Student: The target is the Rho-binding antiterminator from Sodalis.

Target sequence: MTMNEEYQPINCDDYDNLELACTRHWVLNLTLRNGETVTGAAREMLSRKRVEYLVIEQAGVSQDIRLDHIASFTHPELGTVVVSAE

Starting minibinder: SKAFVEASREEARRFLQKAREIEREDDPEEAEFQTELLLKRFRRAAGVIIREASEERLRNVARILRERADGIGGNIAALRDLIIALINALQ

This is the structural model for those sequences.
Amino acid sequence: MTMNEEYQPINCDDYDNLELACTRHWVLNLTLRNGETVTGAAREMLSRKRVEYLVIEQAGVSQDIRLDHIASFTHPELGTVVVSAE
Amino acid sequence: SKAFVEASREEARRFLQKAREIEREDDPEEAEFQTELLLKRFRRAAGVIIREASEERLRNVARILRERADGIGGNIAALRDLIIALINALQ
Repeated sequence: MTMNEEYQPINCDDYDNLELACTRHWVLNLTLRNGETVTGAAREMLSRKRVEYLVIEQAGVSQDIRLDHIASFTHPELGTVVVSAE
Repeated sequence: SKAFVEASREEARRFLQKAREIEREDDPEEAEFQTELLLKRFRRAAGVIIREASEERLRNVARILRERADGIGGNIAALRDLIIALINALQ
């Protein structure tokens, strides 16, 4: 899936794992669909203007990452989860 | 198992928190969008319980609640009530 402007909801199980990570305050290693990597603490899931985001915090700095821009995420409890569309 | 039930209950409480956030959303199109997604996630979670719960009682409750979810459309208050019923069954 390419990174595009129109949001596509992700698979329900992948969403649930990200939400669990937020509840547990896990540090995730994310690989984005453009190849970039992001590491940070999962803080919350939010929605704005029909787009869903994961809020990641690293060194006190937060950033909102569109869920459909995440190719995969890794945590010792989950292994590597490859994110798919709904 | 006890771990499955506890995980399912935790997930259902997250659904309830989200439902309450949706009820506070001022933009009706955003609220409808979020309701549709939450409903799909609730139905998927109920499906997991139907297939995987060891207790027949829990499987039956999840089946009933999933069937009721089919008839509520975008009614966030009705979905919230179904989520509460699921949480109570998972105690």

Tutor: Every structure and every effect on binding here is a computed prediction, not a measurement.

Student: The first design combines E10Q and R41A. The binder's Glu10, on helix 1, forms a salt bridge with target Arg24. Its Arg41, on helix 2, lies against target Cys12 and Tyr15 and pairs with Glu52. What do these changes do to affinity?

Tutor: They sharply lower predicted affinity, so the start remains our reference, the best design so far. The variant cannot be placed reliably on the target. Losing two charge pairs and most of a long side chain may explain this, but neither change can be blamed alone.

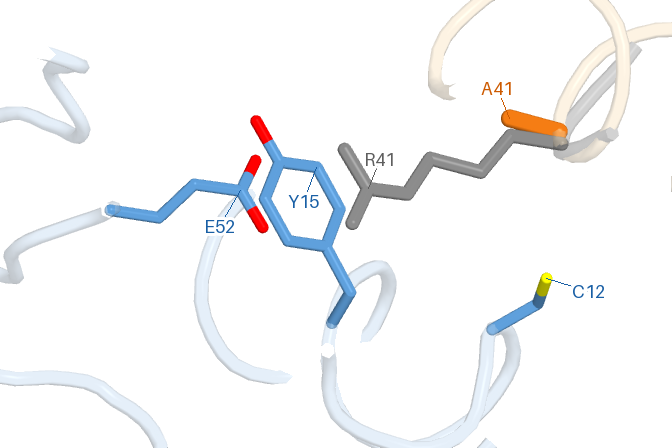
R41A is laid onto the reference pose, with the old side chain gray, the new one orange, and target Cys12, Tyr15 and Glu52 blue. The close-ups each come from a single predicted structure, whose polar contacts are dashed; the text follows the consensus of the predictions, so the two can differ.

Student: Next come E10K and L37Y. The binder's Glu10 pairs with target Arg24, and its Leu37, on helix 2, rests on target Pro9 and Glu52. Is this variant going to bind worse?

Tutor: Yes, it is predicted to bind far worse, with no dependable pose. Lysine could repel target Arg24, and tyrosine could be too bulky for the leucine's place. Either or both may be responsible.

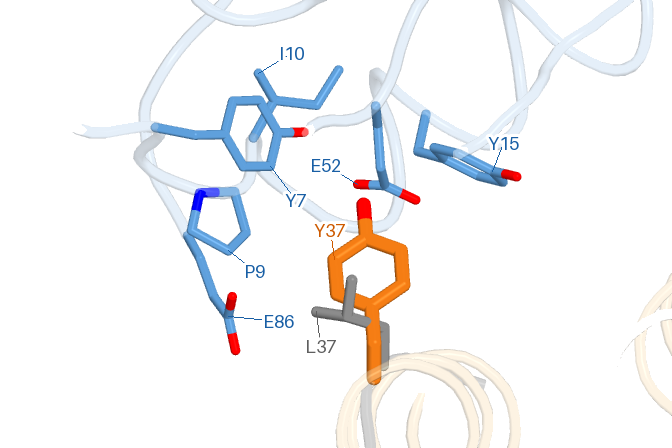
L37Y is laid onto the reference pose near target Tyr7, Pro9, Tyr15 and Glu52.

Student: The binder's Glu30, on helix 2, hydrogen-bonds to target Ser47 and the backbone of Lys49 and Arg50, and touches Arg48. Is the effect of E30Q on affinity positive, negative, or null?

Tutor: Strongly positive in the prediction, and this becomes the reference. Gln30 keeps those contacts and adds a hydrogen bond to the backbone of target Ser47, plausibly because an amide can donate as well as accept. Elsewhere, binder Lys18 pairs with target Glu19 and binder Phe33 reaches target Glu52, while binder Arg14 loses its bridge to target Asp16.

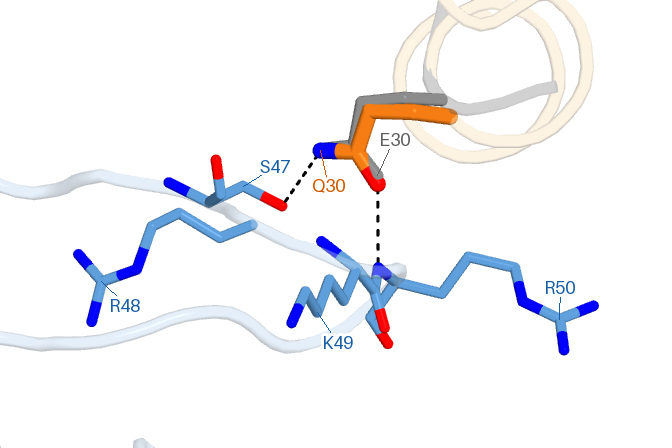
E30Q is shown with target Ser47, Arg48, Lys49 and Arg50.

Student: What does R41V do to affinity? It removes the binder arginine that meets target Cys12, Tyr15 and Glu52.

Tutor: It greatly lowers modelled affinity, and no trustworthy pose emerges. Valine is probably too short to cover that surface, and its branching near the backbone suits a helix poorly.

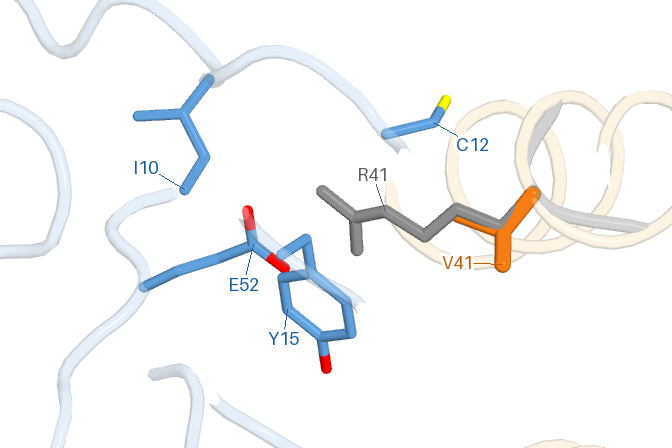
R41V is laid onto the reference pose beside target Ile10, Cys12, Tyr15 and Glu52.

Student: Now E10L with K40M. In this reference, binder Glu10 only grazes target Thr23, while binder Lys40, on helix 2, forms a salt bridge with target Glu86. Will the variant bind worse?

Tutor: Yes, it is expected to. Leu10 finds no lasting partner, and Met40 touches target Cys12 and Glu86 without the charge pairing. Binder Gln34 also leaves target Ser47. The lost salt bridge may matter, though the two changes are not separated.

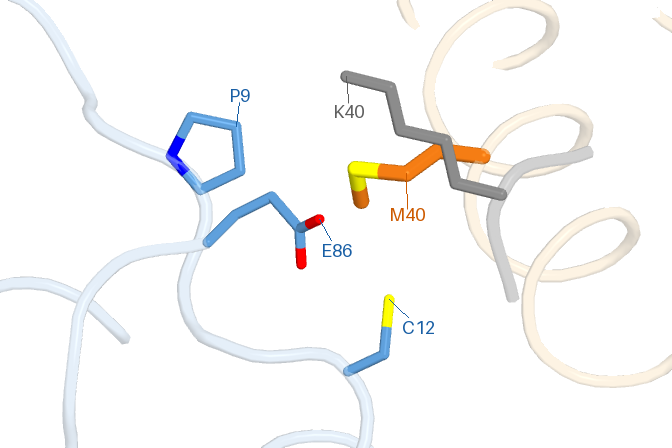
K40M is shown with target Pro9, Cys12 and Glu86.

Student: The binder's Phe15, on helix 1, has no consistent contact with the target. Is the effect of F15K positive, negative, or null?

Tutor: Positive for predicted affinity, so F15K joins E30Q in the reference. Lys15 forms a salt bridge with target Asp16, although binder Lys18 loses its bridge to target Glu19. An unengaged position seems to become useful by offering a positive charge to an acidic target helix.

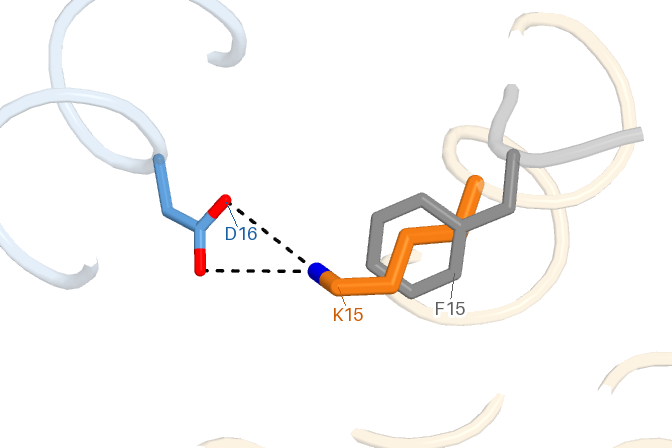
F15K is shown with target Asp16.

Student: The binder's Gln34, on helix 2, leans on target Ser47. What does Q34A do to affinity?

Tutor: It lowers computed affinity. Alanine makes no steady contact, and neighboring binder Phe33 loses touch with target Glu52. The longer glutamine may help seat this part of the helix against the target's strands.

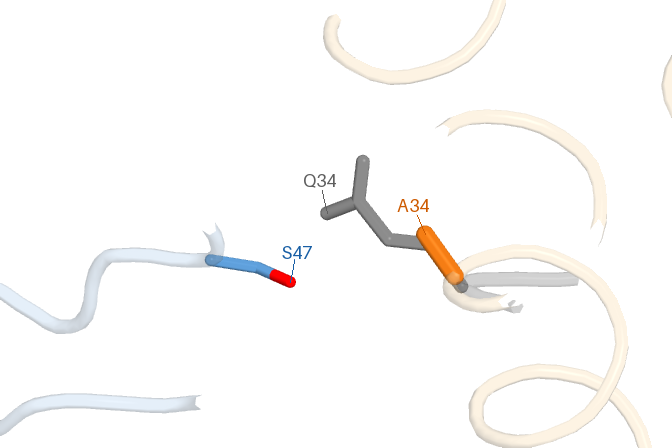
Q34A is shown with target Ser47.

Student: Take F33Q with K40W. Binder Phe33 lies against target Tyr7, Arg50 and Glu52, and binder Lys40 pairs with target Glu86. Is this design going to bind worse?

Tutor: Yes, much worse by prediction, and its placement is too uncertain to read contacts from. Glutamine gives up a broad aromatic face, while tryptophan replaces a charge with bulk. Both are plausible costs, and their shares are unknown.

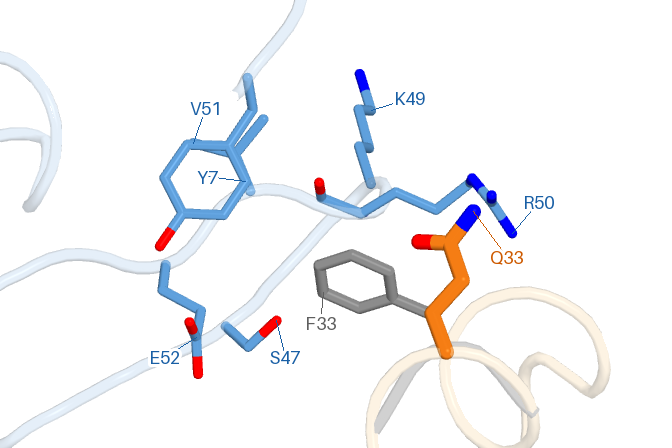
F33Q is laid onto the reference pose near target Tyr7, Arg50 and Glu52.

Student: The binder's Lys2, early in helix 1, has no regular target partner. Is the effect of K2N positive, negative, or null?

Tutor: Essentially null for predicted binding, so the reference stays. Asn2 has no partner either, as suits a position away from the interface.

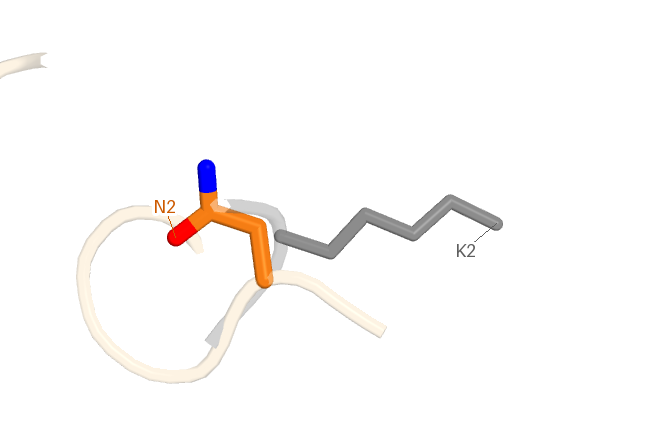
K2N is shown with no target residue close enough to draw.

Student: Next are E11L and R44N. Binder Glu11, on helix 1, sits near the like charge of target Asp16. Binder Arg44, on helix 2, touches target Cys12 and pairs with Asp13. What do these changes do to affinity?

Tutor: They raise predicted affinity, and both enter the reference. Leu11 nestles against target Asp16, Glu19 and Leu20. Asn44 still touches target Cys12 and now hydrogen-bonds to Asp13. Binder Glu10 settles against target Leu20, Thr23 and Arg24, while binder Leu37 loses target Glu52. Trading repulsion for nonpolar packing is a reasonable explanation, but neither change is tested alone.

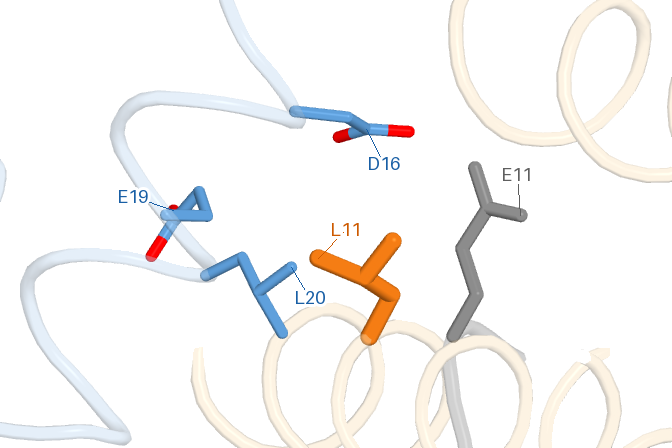
E11L is shown with target Asp16, Glu19 and Leu20.

Student: Now R14F with F33Y. Binder Arg14, on helix 1, lies along target Glu19 and Thr23 and bridges to Glu19 and Glu44. Binder Phe33 meets target Tyr7, Arg50 and Glu52. Will this variant bind worse?

Tutor: Yes, modelled binding is weaker. Phe14 keeps the packing but loses both salt bridges, and Tyr33 retains only target Arg50. Binder Gln30 and Gln34 gain contacts with target Lys49, but binder Glu10, Gln17 and Lys18 lose contacts with target Arg24, Glu44 and Glu19, respectively. The cost could come from the missing charge, the added hydroxyl, or both.

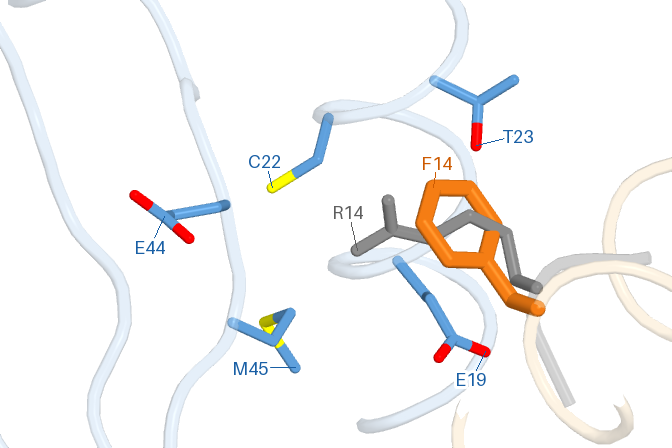
R14F is shown with target Glu19, Thr23 and Glu44.

Student: Q30E restores the starting glutamate where binder Gln30 grips the target from Ser47 to Arg50. Is its effect positive, negative, or null?

Tutor: About null in the prediction, and the reference keeps Gln30. Glu30 holds the same contacts except the bond to the backbone of target Ser47, and binder Lys18 loses its bridges to target Glu19 and Glu44. The contacts do not explain why glutamine matters so much less here. Perhaps the changes adopted since then support the interface enough.

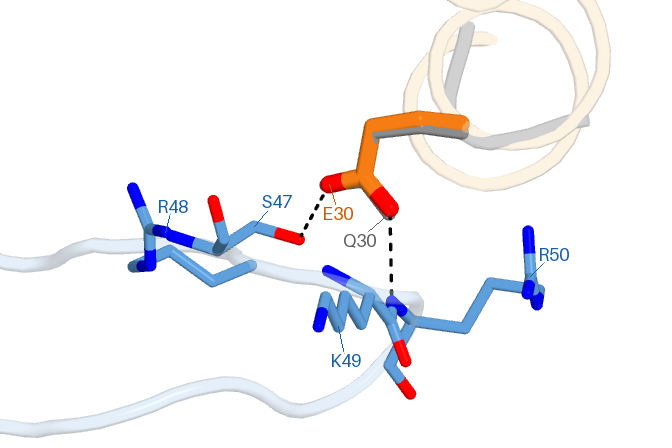
Q30E is shown with target Ser47, Arg48, Lys49 and Arg50.

Student: The binder's Asn44 touches target Cys12 and hydrogen-bonds to Asp13. What does N44F do to affinity?

Tutor: Nothing meaningful; predicted affinity holds steady, and Asn44 stays. Phenylalanine rests against both target residues, so its packing may offset the lost hydrogen bond.

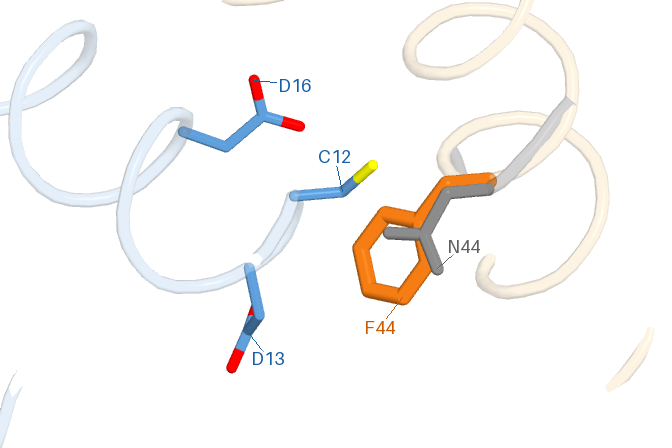
N44F is shown with target Cys12, Asp13 and Asp16.

Student: Binder Arg41 still contacts target Cys12, Tyr15 and Glu52. Is the R41P variant going to bind worse?

Tutor: Yes, it is predicted to bind far worse. Pro41 touches only target Cys12. On the other helix, binder Glu10 loses packing with target Leu20 and Arg24, and binder Arg14 with target Thr23. Proline is short and lacks the backbone hydrogen a helix needs, so it may disturb the wider fit.

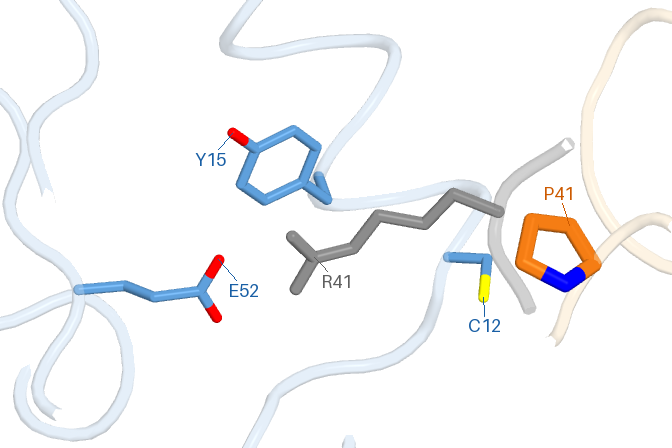
R41P is shown with target Cys12, Tyr15 and Glu52.

Student: The binder's Lys15 pairs with target Asp16. Is the effect of K15R positive, negative, or null?

Tutor: Null, as computed, so Lys15 remains. Arginine makes the same salt bridge, suggesting that either positive side chain serves.

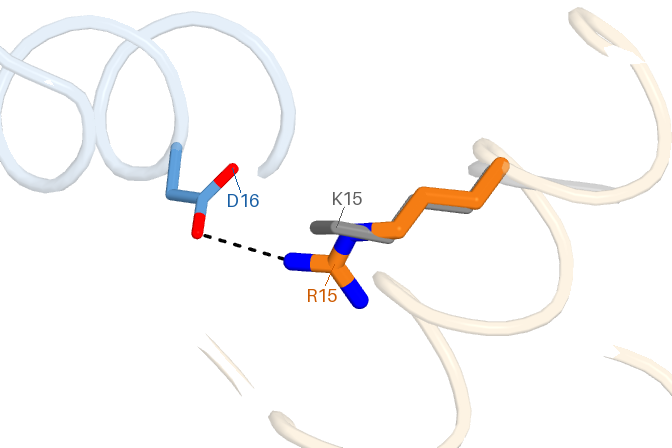
K15R is shown with target Asp16.

Student: What does R41I do to affinity, given the binder arginine's packing against target Cys12 and Tyr15 and its bridge to Glu52?

Tutor: Predicted affinity is about unchanged, and the reference keeps Arg41. Isoleucine loses the salt bridge but covers both target Cys12 and Tyr15, and binder Leu37 regains target Glu52. Packing therefore seems more important here than charge. Isoleucine branches like valine but is longer, which may explain their difference, though valine's result comes from an earlier reference that may be less forgiving.

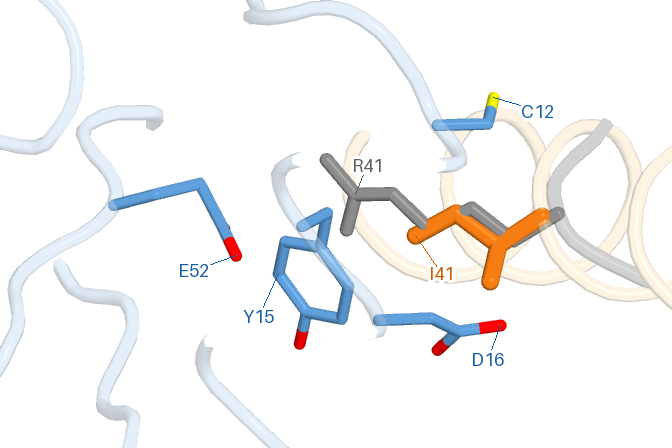
R41I is shown with target Cys12, Tyr15, Asp16 and Glu52.

Student: The binder's Glu29, on helix 2, forms a salt bridge with target Arg50. Will the E29Q variant bind worse?

Tutor: No, it is expected to bind about equally, and the reference stands. Gln29 only brushes target Arg50, so that charge pair appears to contribute little.

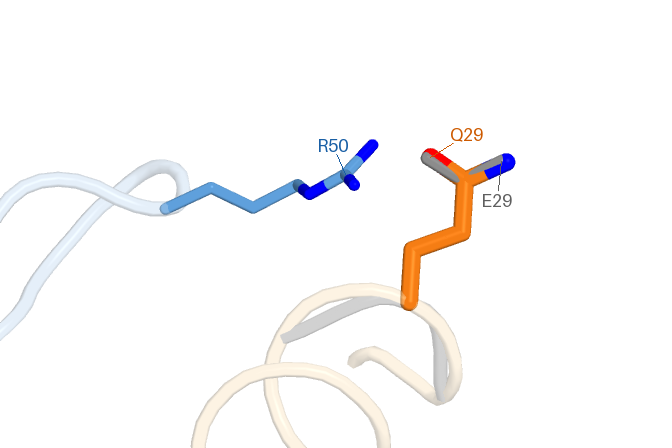
E29Q is shown with target Arg50.

Student: Which design ranks best overall?

Tutor: The one carrying E11L, F15K, E30Q and R44N. It is predicted to bind far better than the start, and its interface is modelled with confidence.

Its sequence is: SKAFVEASRELARRKLQKAREIEREDDPEQAEFQTELLLKRFRNAAGVIIREASEERLRNVARILRERADGIGGNIAALRDLIIALINALQ

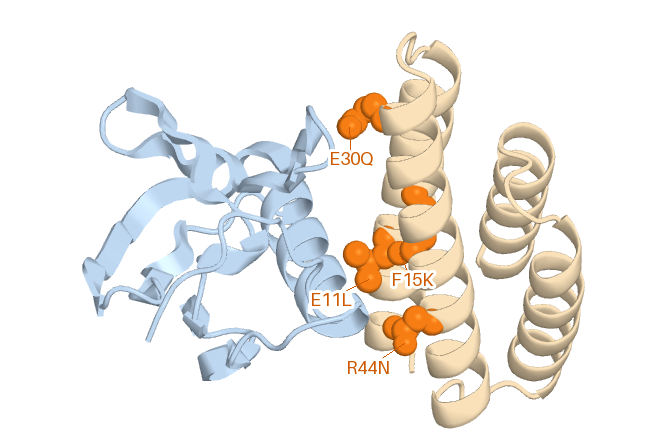
The whole final complex is shown with the target pale blue, the binder pale orange, and side chains that differ from the start as orange spheres.

Student: So what does this target want from a binder?

Tutor: On binder helix 1, the predictions favor positive charges facing the target's acidic residues: lysine or arginine at 15 for target Asp16, and probably arginine at 14 for target Glu19 and Glu44. Beside target Asp16 and Leu20, binder position 11 seems better suited to leucine than glutamate, though that evidence comes from a paired change.

On binder helix 2, they favor a side chain at 41 large enough to cover target Cys12 and Tyr15, either arginine or, in the best design, isoleucine. Glutamines at 30 and 34 suit the stretch around target Ser47, although the advantage at 30 depends on the rest of the binder. Binder Phe33, Leu37 and Lys40 are sensible to keep, since each paired change involving them fares worse. Binder positions 2, 29 and 44 allow some freedom.

The predictions argue against valine or proline at 41 and alanine at 34. Less certainly, they also argue against alanine at 41, added bulk at 37 or 40, and like charges facing each other across the interface.